Engineer: The target is a Peptidase M15A C-terminal domain-containing protein from unclassified Gemmatimonadota.

Target sequence: MMTVAQFAEAVHQYERHFGASETSGFRTPVHNRFEGGQPDSAHLFGLARDLVYDGAVPPLNDVQSFAAPLGLMVIRETDKPHDHIQPTGWKVWVAEHADLIPRVT

Starting minibinder: MSYRELDRKAEKLIREMIKSVRNADGKESFEELVEELKEIIKEAAELPASDDDEDSREFHKHLEMNMKILIAEFRELQ

Computed backbone of the complex, before any changes:
């Protein structure tokens, strides 16, 4: 699992490559709940970014192919104006560390 | 200070700490952010129980966890 600093640097490289800007990063529990985020959201640890593109939205396959070697997973939802980025393997990591997750559900 | 005010300050502060760790800022600059966050955590822990909801009761613990993670990451970069 990558560190917060490694994640921020990887996302920076992604942003520079595609021309993207962050709209959301670290979230407190109240902010995360307001956004409809999951109780185990990577946003709660500063390990997620929501991004919008400065120009045309790149094809999903292109962004996923670029992100994977950086250790990043890109999630695009049809009803959202942004892409969500988190570390590859976040779901496995949070499941293995459930006892460290605050009870902020 | 109210819960909403503490929440906004804490979120901004942790975002600044993440930026500081990423940029490998000076130790003194990072430690100032840590001291500010410690004060917010203390105030959050002292909020009256009658004003608390579930998020309020766990807020300071969430902040403390993230603070400890960022301190550890910053120290590894020194």
């Amino acid at each position: 699992m990558m560190t917060v600093a490694q994640f921020a640097e990887a996302v920076h490289q992604y942003e520079r490559h595609f021309g993207a800007s962050e709209t959301s990063g670290f979230r407190t529990p109240v902010h995360n709940r307001f956004e409809g985020g999951q109780p185990d959201s990577a946003h709660l640890f500063g390990l997620a970014r929501d991004l919008v593109y400065d120009g045309a939205v790149p094809p999903l396959n292109d962004v996923q192919s670029f992100a994977a070697p950086l250790g990043l997973m890109v999630i695009r939802e049809t009803d959202k104006p942004h892409d969500h980025i988190q570390p590859t393997g976040w779901k496995v990591w949070v499941a293995e560390h459930a006892d460290l997750i605050p009870r902020v559900t | 200070m109210s819960y909403r005010e503490l929440d906004r300050k804490a979120e901004k502060l942790i975002r600044e700490m993440i930026k500081s760790v990423r940029n490998a800022d000076g130790k003194e600059s990072f430690e100032e952010l840590v001291e500010e966050l410690k004060e917010i955590i203390k105030e959050a822990a002292e909020l009256p129980a009658s004003d608390d909801d579930e998020d309020s009761r766990e807020f300071h613990k969430h902040l403390e966890m993230n603070m400890k993670i960022l301190i550890a990451e910053f120290r590894e970069l020194q």

Analyst: All structures and binding changes here are computational predictions, not observations.

Engineer: Does lysine in place of Glu11, in the binder's first helix, strengthen or weaken binding?

Analyst: It is predicted to weaken it. Glutamate lies against target Phe26, Thr28 and His31, hydrogen-bonding to His31 and to Thr28's side chain and backbone. Lysine still touches Thr28 and His31, but its amine cannot accept hydrogen bonds, which probably explains the loss. The starting design remains the incumbent.

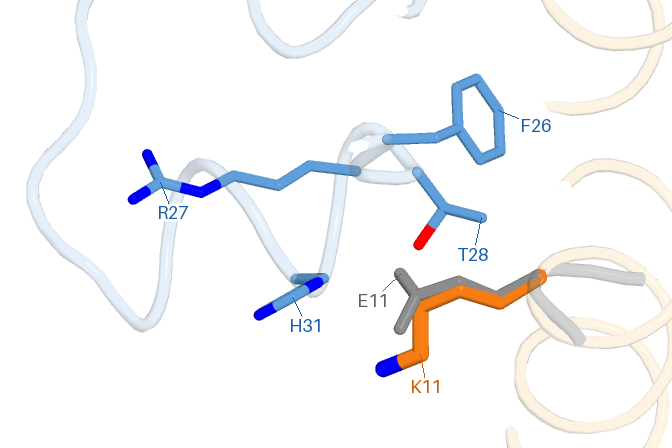
Lysine (orange) in place of binder Glu11 (gray), with target Phe26, Thr28 and His31 in blue. Each close-up shows one of several predicted models, with close polar atoms joined by dashes; the text follows the consensus of the predictions, so the two can differ.

Engineer: Is that same lysine beneficial together with aspartate in place of Glu73, in the binder's third helix?

Analyst: No, the pair is predicted to be very detrimental, leaving no reliable pose. Glu73 hydrogen-bonds to the backbone of target Val4 and Ala5 at the start of a helix, a site well suited to a carboxylate. Shorter aspartate may reach it poorly, compounding the lysine's cost.

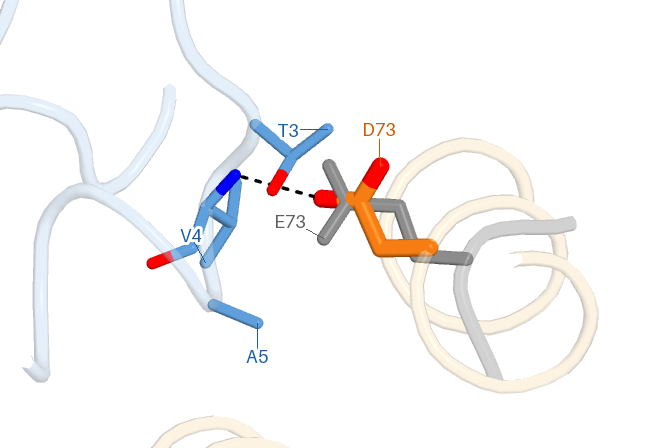
Aspartate in place of binder Glu73, with target Thr3, Val4 and Ala5.

Engineer: What happens to affinity with tryptophan in place of Tyr3 and glutamate in place of Ile14, both in the binder's first helix?

Analyst: Predicted affinity falls sharply, and the binder's placement becomes uncertain. Tyr3 rests on target Val30, and Ile14 on target Phe26. Burying a charge against that ring could be costly, though neither mutation is tested alone.

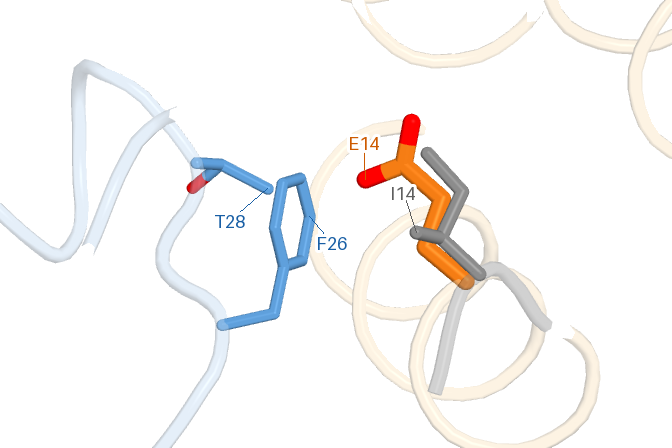
Glutamate in place of binder Ile14, with target Phe26 and Thr28.

Engineer: Will a candidate with glutamate in place of Ile18 and aspartate in place of Glu58 bind worse?

Analyst: Yes, much worse in the prediction, with no dependable pose. First-helix Ile18 meets target Val4, while third-helix Glu58 lies along target Arg103 and Val104. Charging a hydrophobic contact, shortening the acid, or both could be responsible.

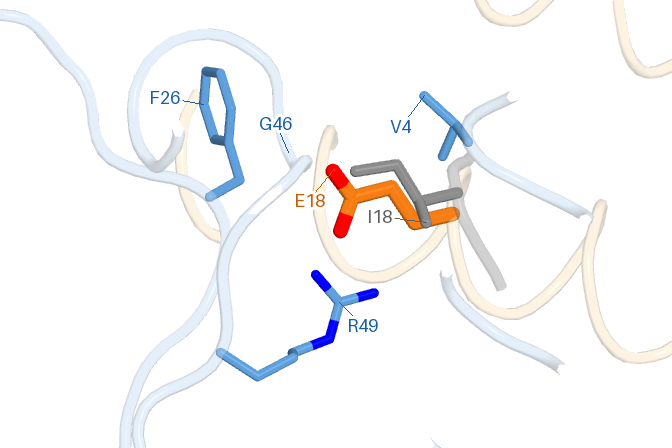
Glutamate in place of binder Ile18, with target Val4, Phe26 and Arg49.

Engineer: True or false: proline in place of binder Glu11, with lysine in place of Glu58, favors binding.

Analyst: False; it is predicted to disfavor binding strongly, and no clear pose emerges. Proline removes Glu11's hydrogen-bonding group and may distort the helix, while lysine brings positive charge near target Arg103. Their effects cannot be separated here.

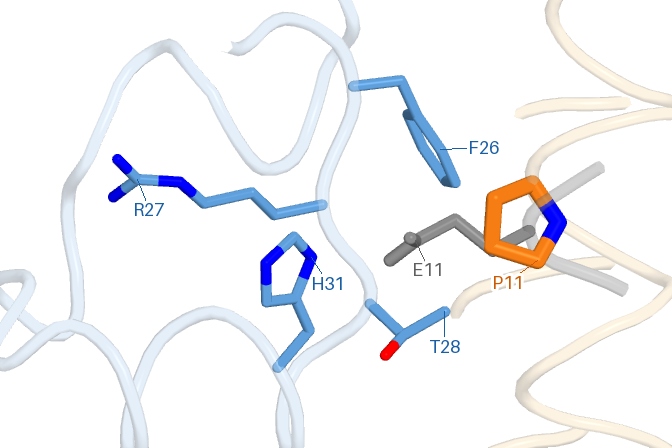
Proline in place of binder Glu11, with target Phe26, Thr28 and His31.

Engineer: Does serine in place of binder Glu11 strengthen or weaken binding?

Analyst: It is expected to weaken it. Serine only grazes target Phe26 and Thr28, and the hydrogen bonds to Thr28 and His31 disappear. Polarity apparently does not suffice without glutamate's reach and charge.

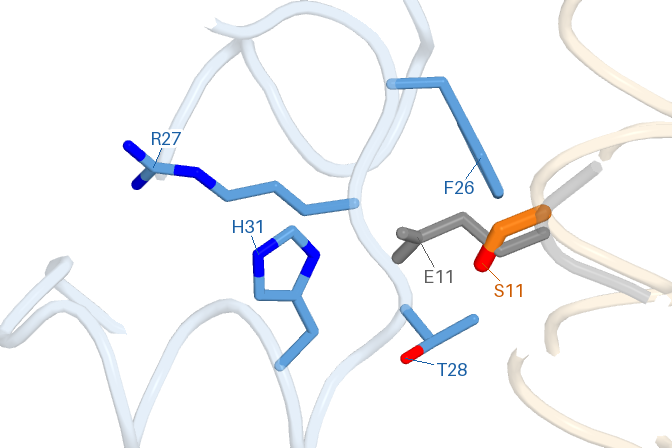
Serine in place of binder Glu11, with target Phe26, Thr28 and His31.

Engineer: Can leucine in place of Phe59, in the binder's third helix, be regarded as beneficial?

Analyst: No, it is predicted to make little difference, so the incumbent stays. Either side chain sits against target Thr28, suggesting that this contact needs no aromatic ring. Binder Met65 loses touch with target Pro102 at no evident cost.

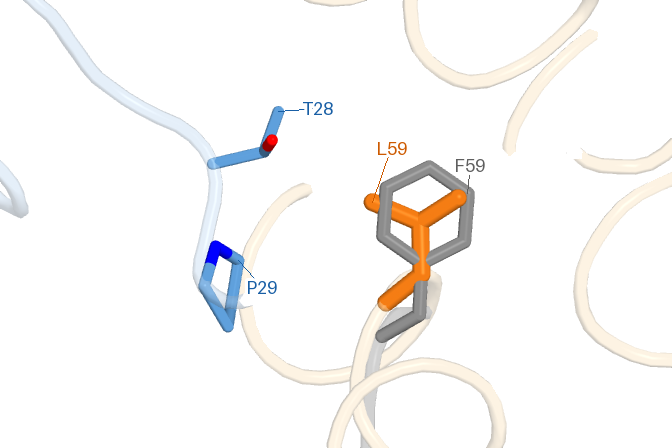
Leucine in place of binder Phe59, with target Thr28 and Pro29.

Engineer: What happens to affinity with alanine in place of His62, in the same binder helix?

Analyst: Computed affinity drops steeply, and the binder cannot be placed with confidence. Histidine nestles among target Phe26, Pro29, Leu44 and Pro102 and hydrogen-bonds to Leu44's backbone. A methyl group cannot make that bond and presumably leaves the space unfilled.

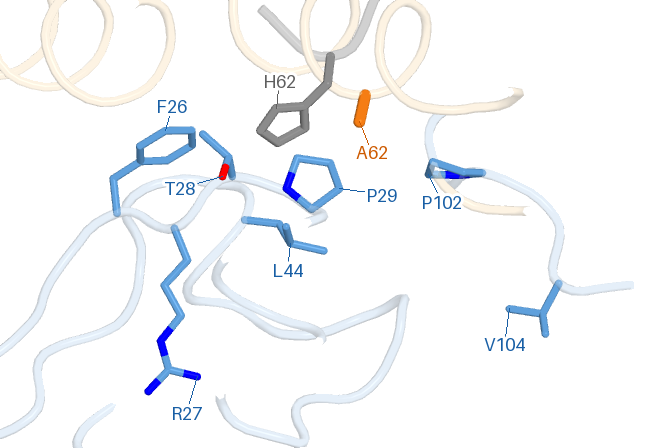
Alanine in place of binder His62, with target Phe26, Pro29, Leu44 and Pro102.

Engineer: Is a candidate with methionine in place of Glu11 going to bind worse?

Analyst: Yes, far worse as modelled, without a trustworthy pose. Methionine has roughly glutamate's reach but no carboxylate for target Thr28 and His31, so length alone seems insufficient too.

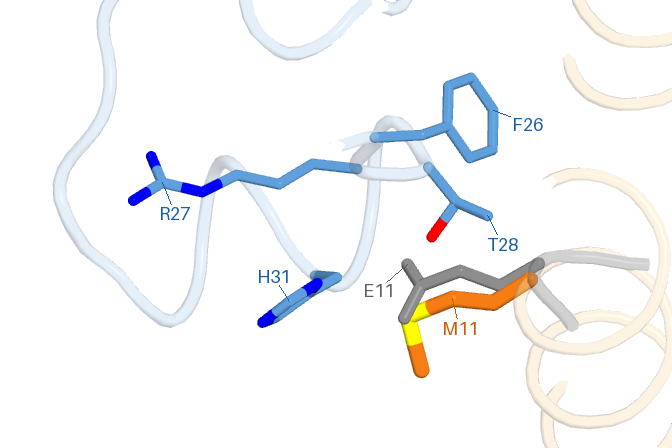
Methionine in place of binder Glu11, with target Phe26, Thr28 and His31.

Engineer: True or false: glutamine in place of Asn66, in the binder's third helix, favors binding.

Analyst: False; predicted binding suffers greatly, and the pose is uncertain. Asparagine hydrogen-bonds to the backbone of target Leu44. Glutamine offers the same amide one carbon farther out, perhaps overshooting a partner with little freedom to move.

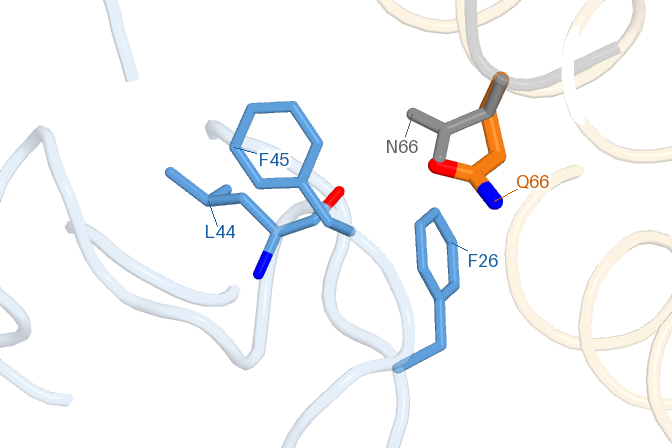
Glutamine in place of binder Asn66, with target Phe26, Leu44 and Phe45.

Engineer: Does lysine in place of binder Ile18 strengthen or weaken binding?

Analyst: It is predicted to weaken it severely, with no convincing pose. Isoleucine gives target Val4 a branched, nonpolar partner. Lysine probably fits less snugly and brings a charge that is costly to shield from water.

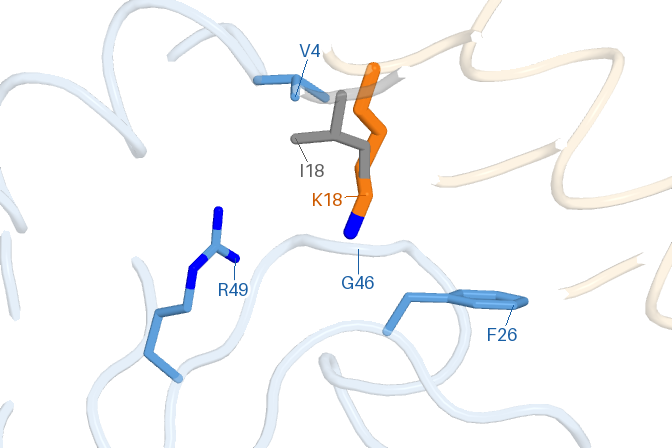
Lysine in place of binder Ile18, with target Val4, Phe26 and Arg49.

Engineer: Is aspartate in place of binder Glu11 beneficial?

Analyst: No, it is computed to be highly detrimental, leaving the pose unresolved. The charge survives, but the shorter chain may not span the gap to target Thr28 and His31. The contacts do not explain why it fares worse than serine or lysine.

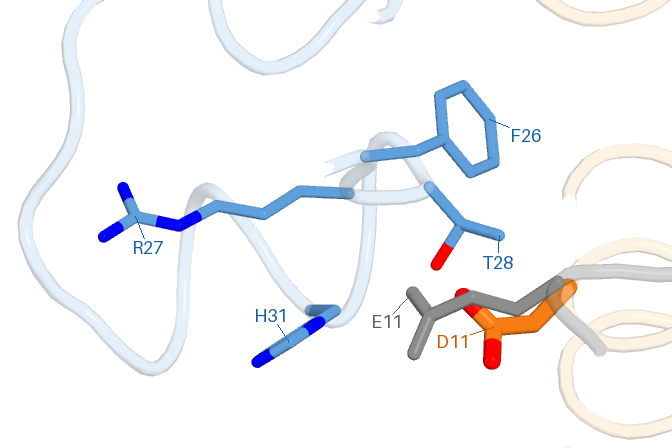
Aspartate in place of binder Glu11, with target Phe26, Thr28 and His31.

Engineer: What happens to affinity with asparagine in place of Asp55 and aspartate in place of Glu73, both in the binder's third helix?

Analyst: Predicted affinity falls. Asp55 touches target Val30 and forms a salt bridge with Arg33, whereas neutral asparagine merely brushes target Arg33, Val104 and Thr105. Asp73 keeps the backbone hydrogen bond to target Val4 but loses the one to Ala5, along with the packing on Thr3 and Val4. Either mutation could contribute.

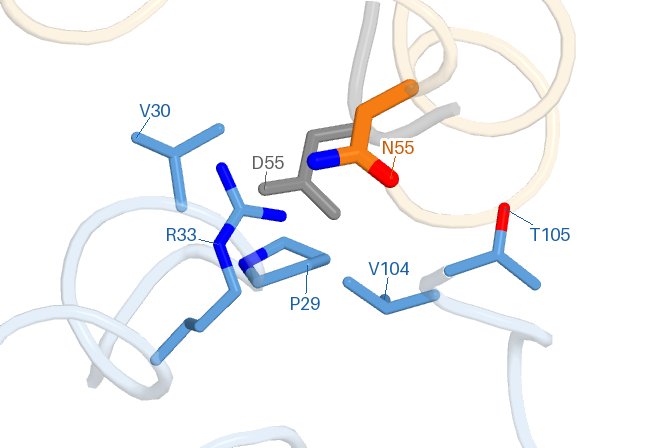
Asparagine in place of binder Asp55, with target Val30, Arg33, Val104 and Thr105.

Engineer: Will a candidate with serine in place of Ile18 and asparagine in place of loop residue Arg22 bind worse?

Analyst: Yes, it is expected to bind much worse, and its placement is unreliable. Small, polar serine likely gives up the hydrophobic contact with target Val4. Arginine's contact with target Ala8 and hydrogen bond to His12 may also go, so the cause is unclear.

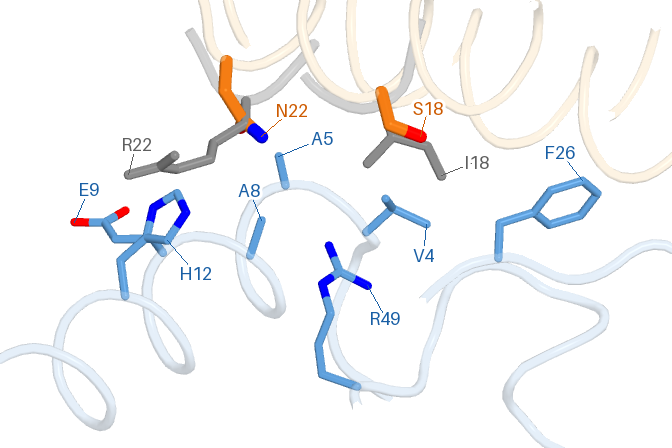
Serine and asparagine in place of binder Ile18 and Arg22, with target Val4, Ala8 and His12.

Engineer: True or false: valine in place of binder Ile14, with proline in place of Arg22, favors binding.

Analyst: True, according to the prediction, and this candidate becomes the incumbent. Valine preserves the contact with target Phe26, while proline rests on target Ala5 instead of Ala8 and His12. Binder Glu11 gains contact with target Arg27, and binder Asp55 leaves target Val30. Proline may stiffen the loop helpfully, but neither mutation can be credited alone.

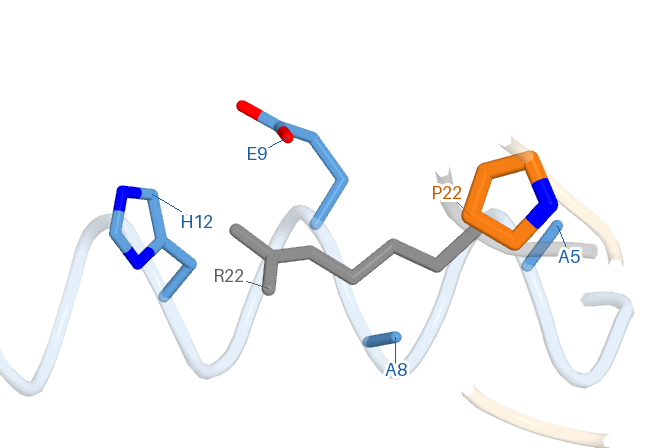
Proline in place of binder Arg22, with target Ala5, Ala8 and His12.

Engineer: On this incumbent, does threonine in place of first-helix Asp7, with phenylalanine in place of Pro22, strengthen or weaken binding?

Analyst: It is predicted to weaken it greatly. Threonine still touches target Thr28 but lacks aspartate's hydrogen bond, and phenylalanine trades target Ala5 for Ala8, Glu9 and His12. Binder Arg15 and Ile18 both lose target Phe26, including Arg15's bond to its backbone, while binder Leu63 and Asn66 gain contact with it. The binder may be tilting away from its first helix, through either mutation.

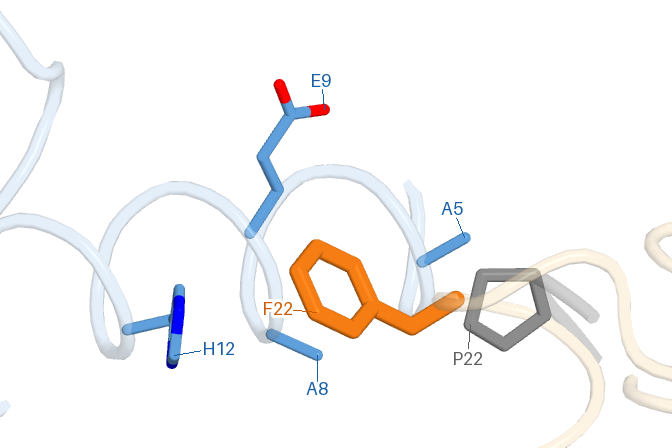
Phenylalanine in place of binder Pro22, with target Ala5, Ala8, Glu9 and His12.

Engineer: Can lysine in place of binder Glu11, with histidine in place of Val14, be considered beneficial?

Analyst: No, it is modelled as very detrimental, with no credible pose. Lysine alone already costs the starting design its hydrogen bonds from position 11, and the larger, polar histidine may also crowd target Phe26.

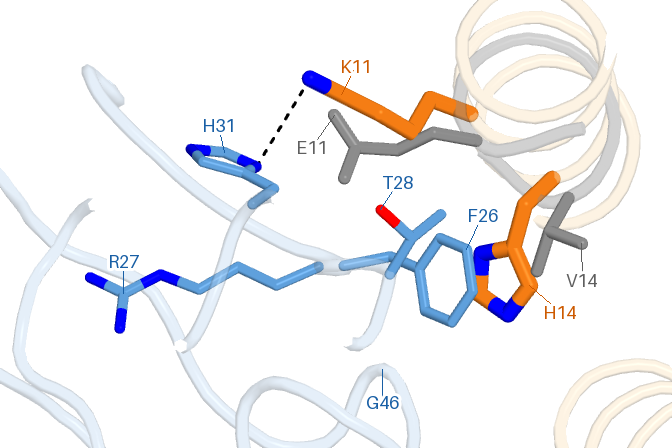
Lysine and histidine in place of binder Glu11 and Val14, with target Phe26, Thr28 and His31.

Engineer: What happens to affinity with leucine in place of Val21, in the binder's loop?

Analyst: Predicted affinity rises, and the mutation is kept. Valine scarcely reaches target Ala5, whereas the longer leucine settles against both Val4 and Ala5, plausibly covering more of this nonpolar patch. Binder Asn66 also gains contact with target Phe26.

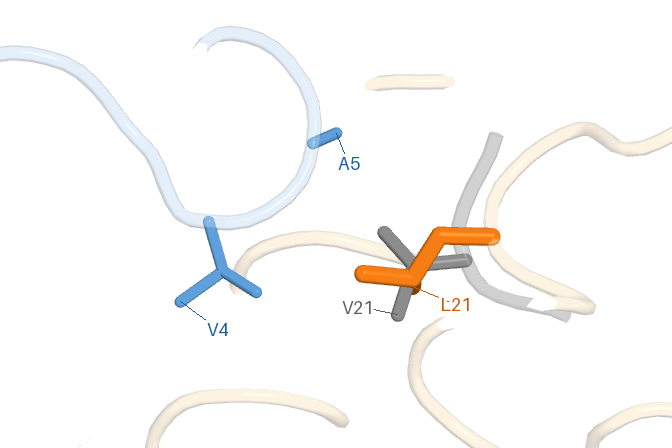
Leucine in place of binder Val21, with target Val4 and Ala5.

Engineer: Which design is best overall?

Analyst: The one carrying Val14, Leu21 and Pro22, which has a confidently modelled interface and is predicted to bind far better than the start.

Final sequence: MSYRELDRKAEKLVREMIKSLPNADGKESFEELVEELKEIIKEAAELPASDDDEDSREFHKHLEMNMKILIAEFRELQ

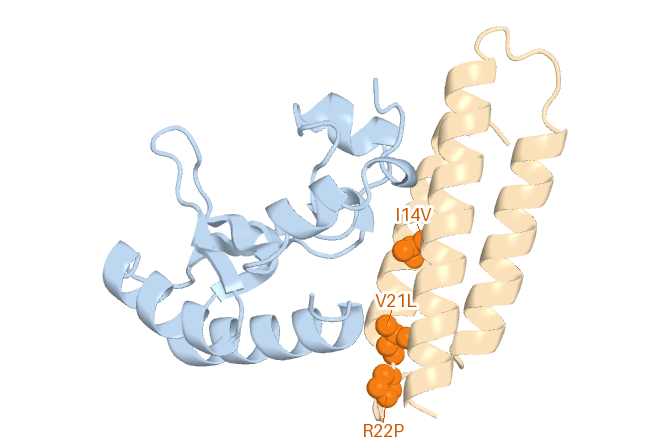
The final complex, with the target pale blue, the binder pale orange and its changed side chains as orange spheres.

Engineer: What does this target want from a binder?

Analyst: The predictions favor precisely sized polar side chains around target Phe26: binder Glu11 for target Thr28 and His31, and binder His62 and Asn66 for the backbone of target Leu44. They also favor nonpolar binder residues at 18 and 21, isoleucine and leucine, over the target's Val4 and Ala5 patch. Binder Val14 and Pro22 are favored as a pair, and position 59 accepts phenylalanine or leucine.

With less direct support, they favor keeping binder Asp7 for target Thr28, binder Arg15 for target Phe26, binder Asp55 and Glu58 for target Arg33, and binder Glu73 for the backbone of target Val4 and Ala5. They argue against replacing binder Glu11, shrinking His62, lengthening Asn66 or putting charge at 18, and probably against polar side chains at 14.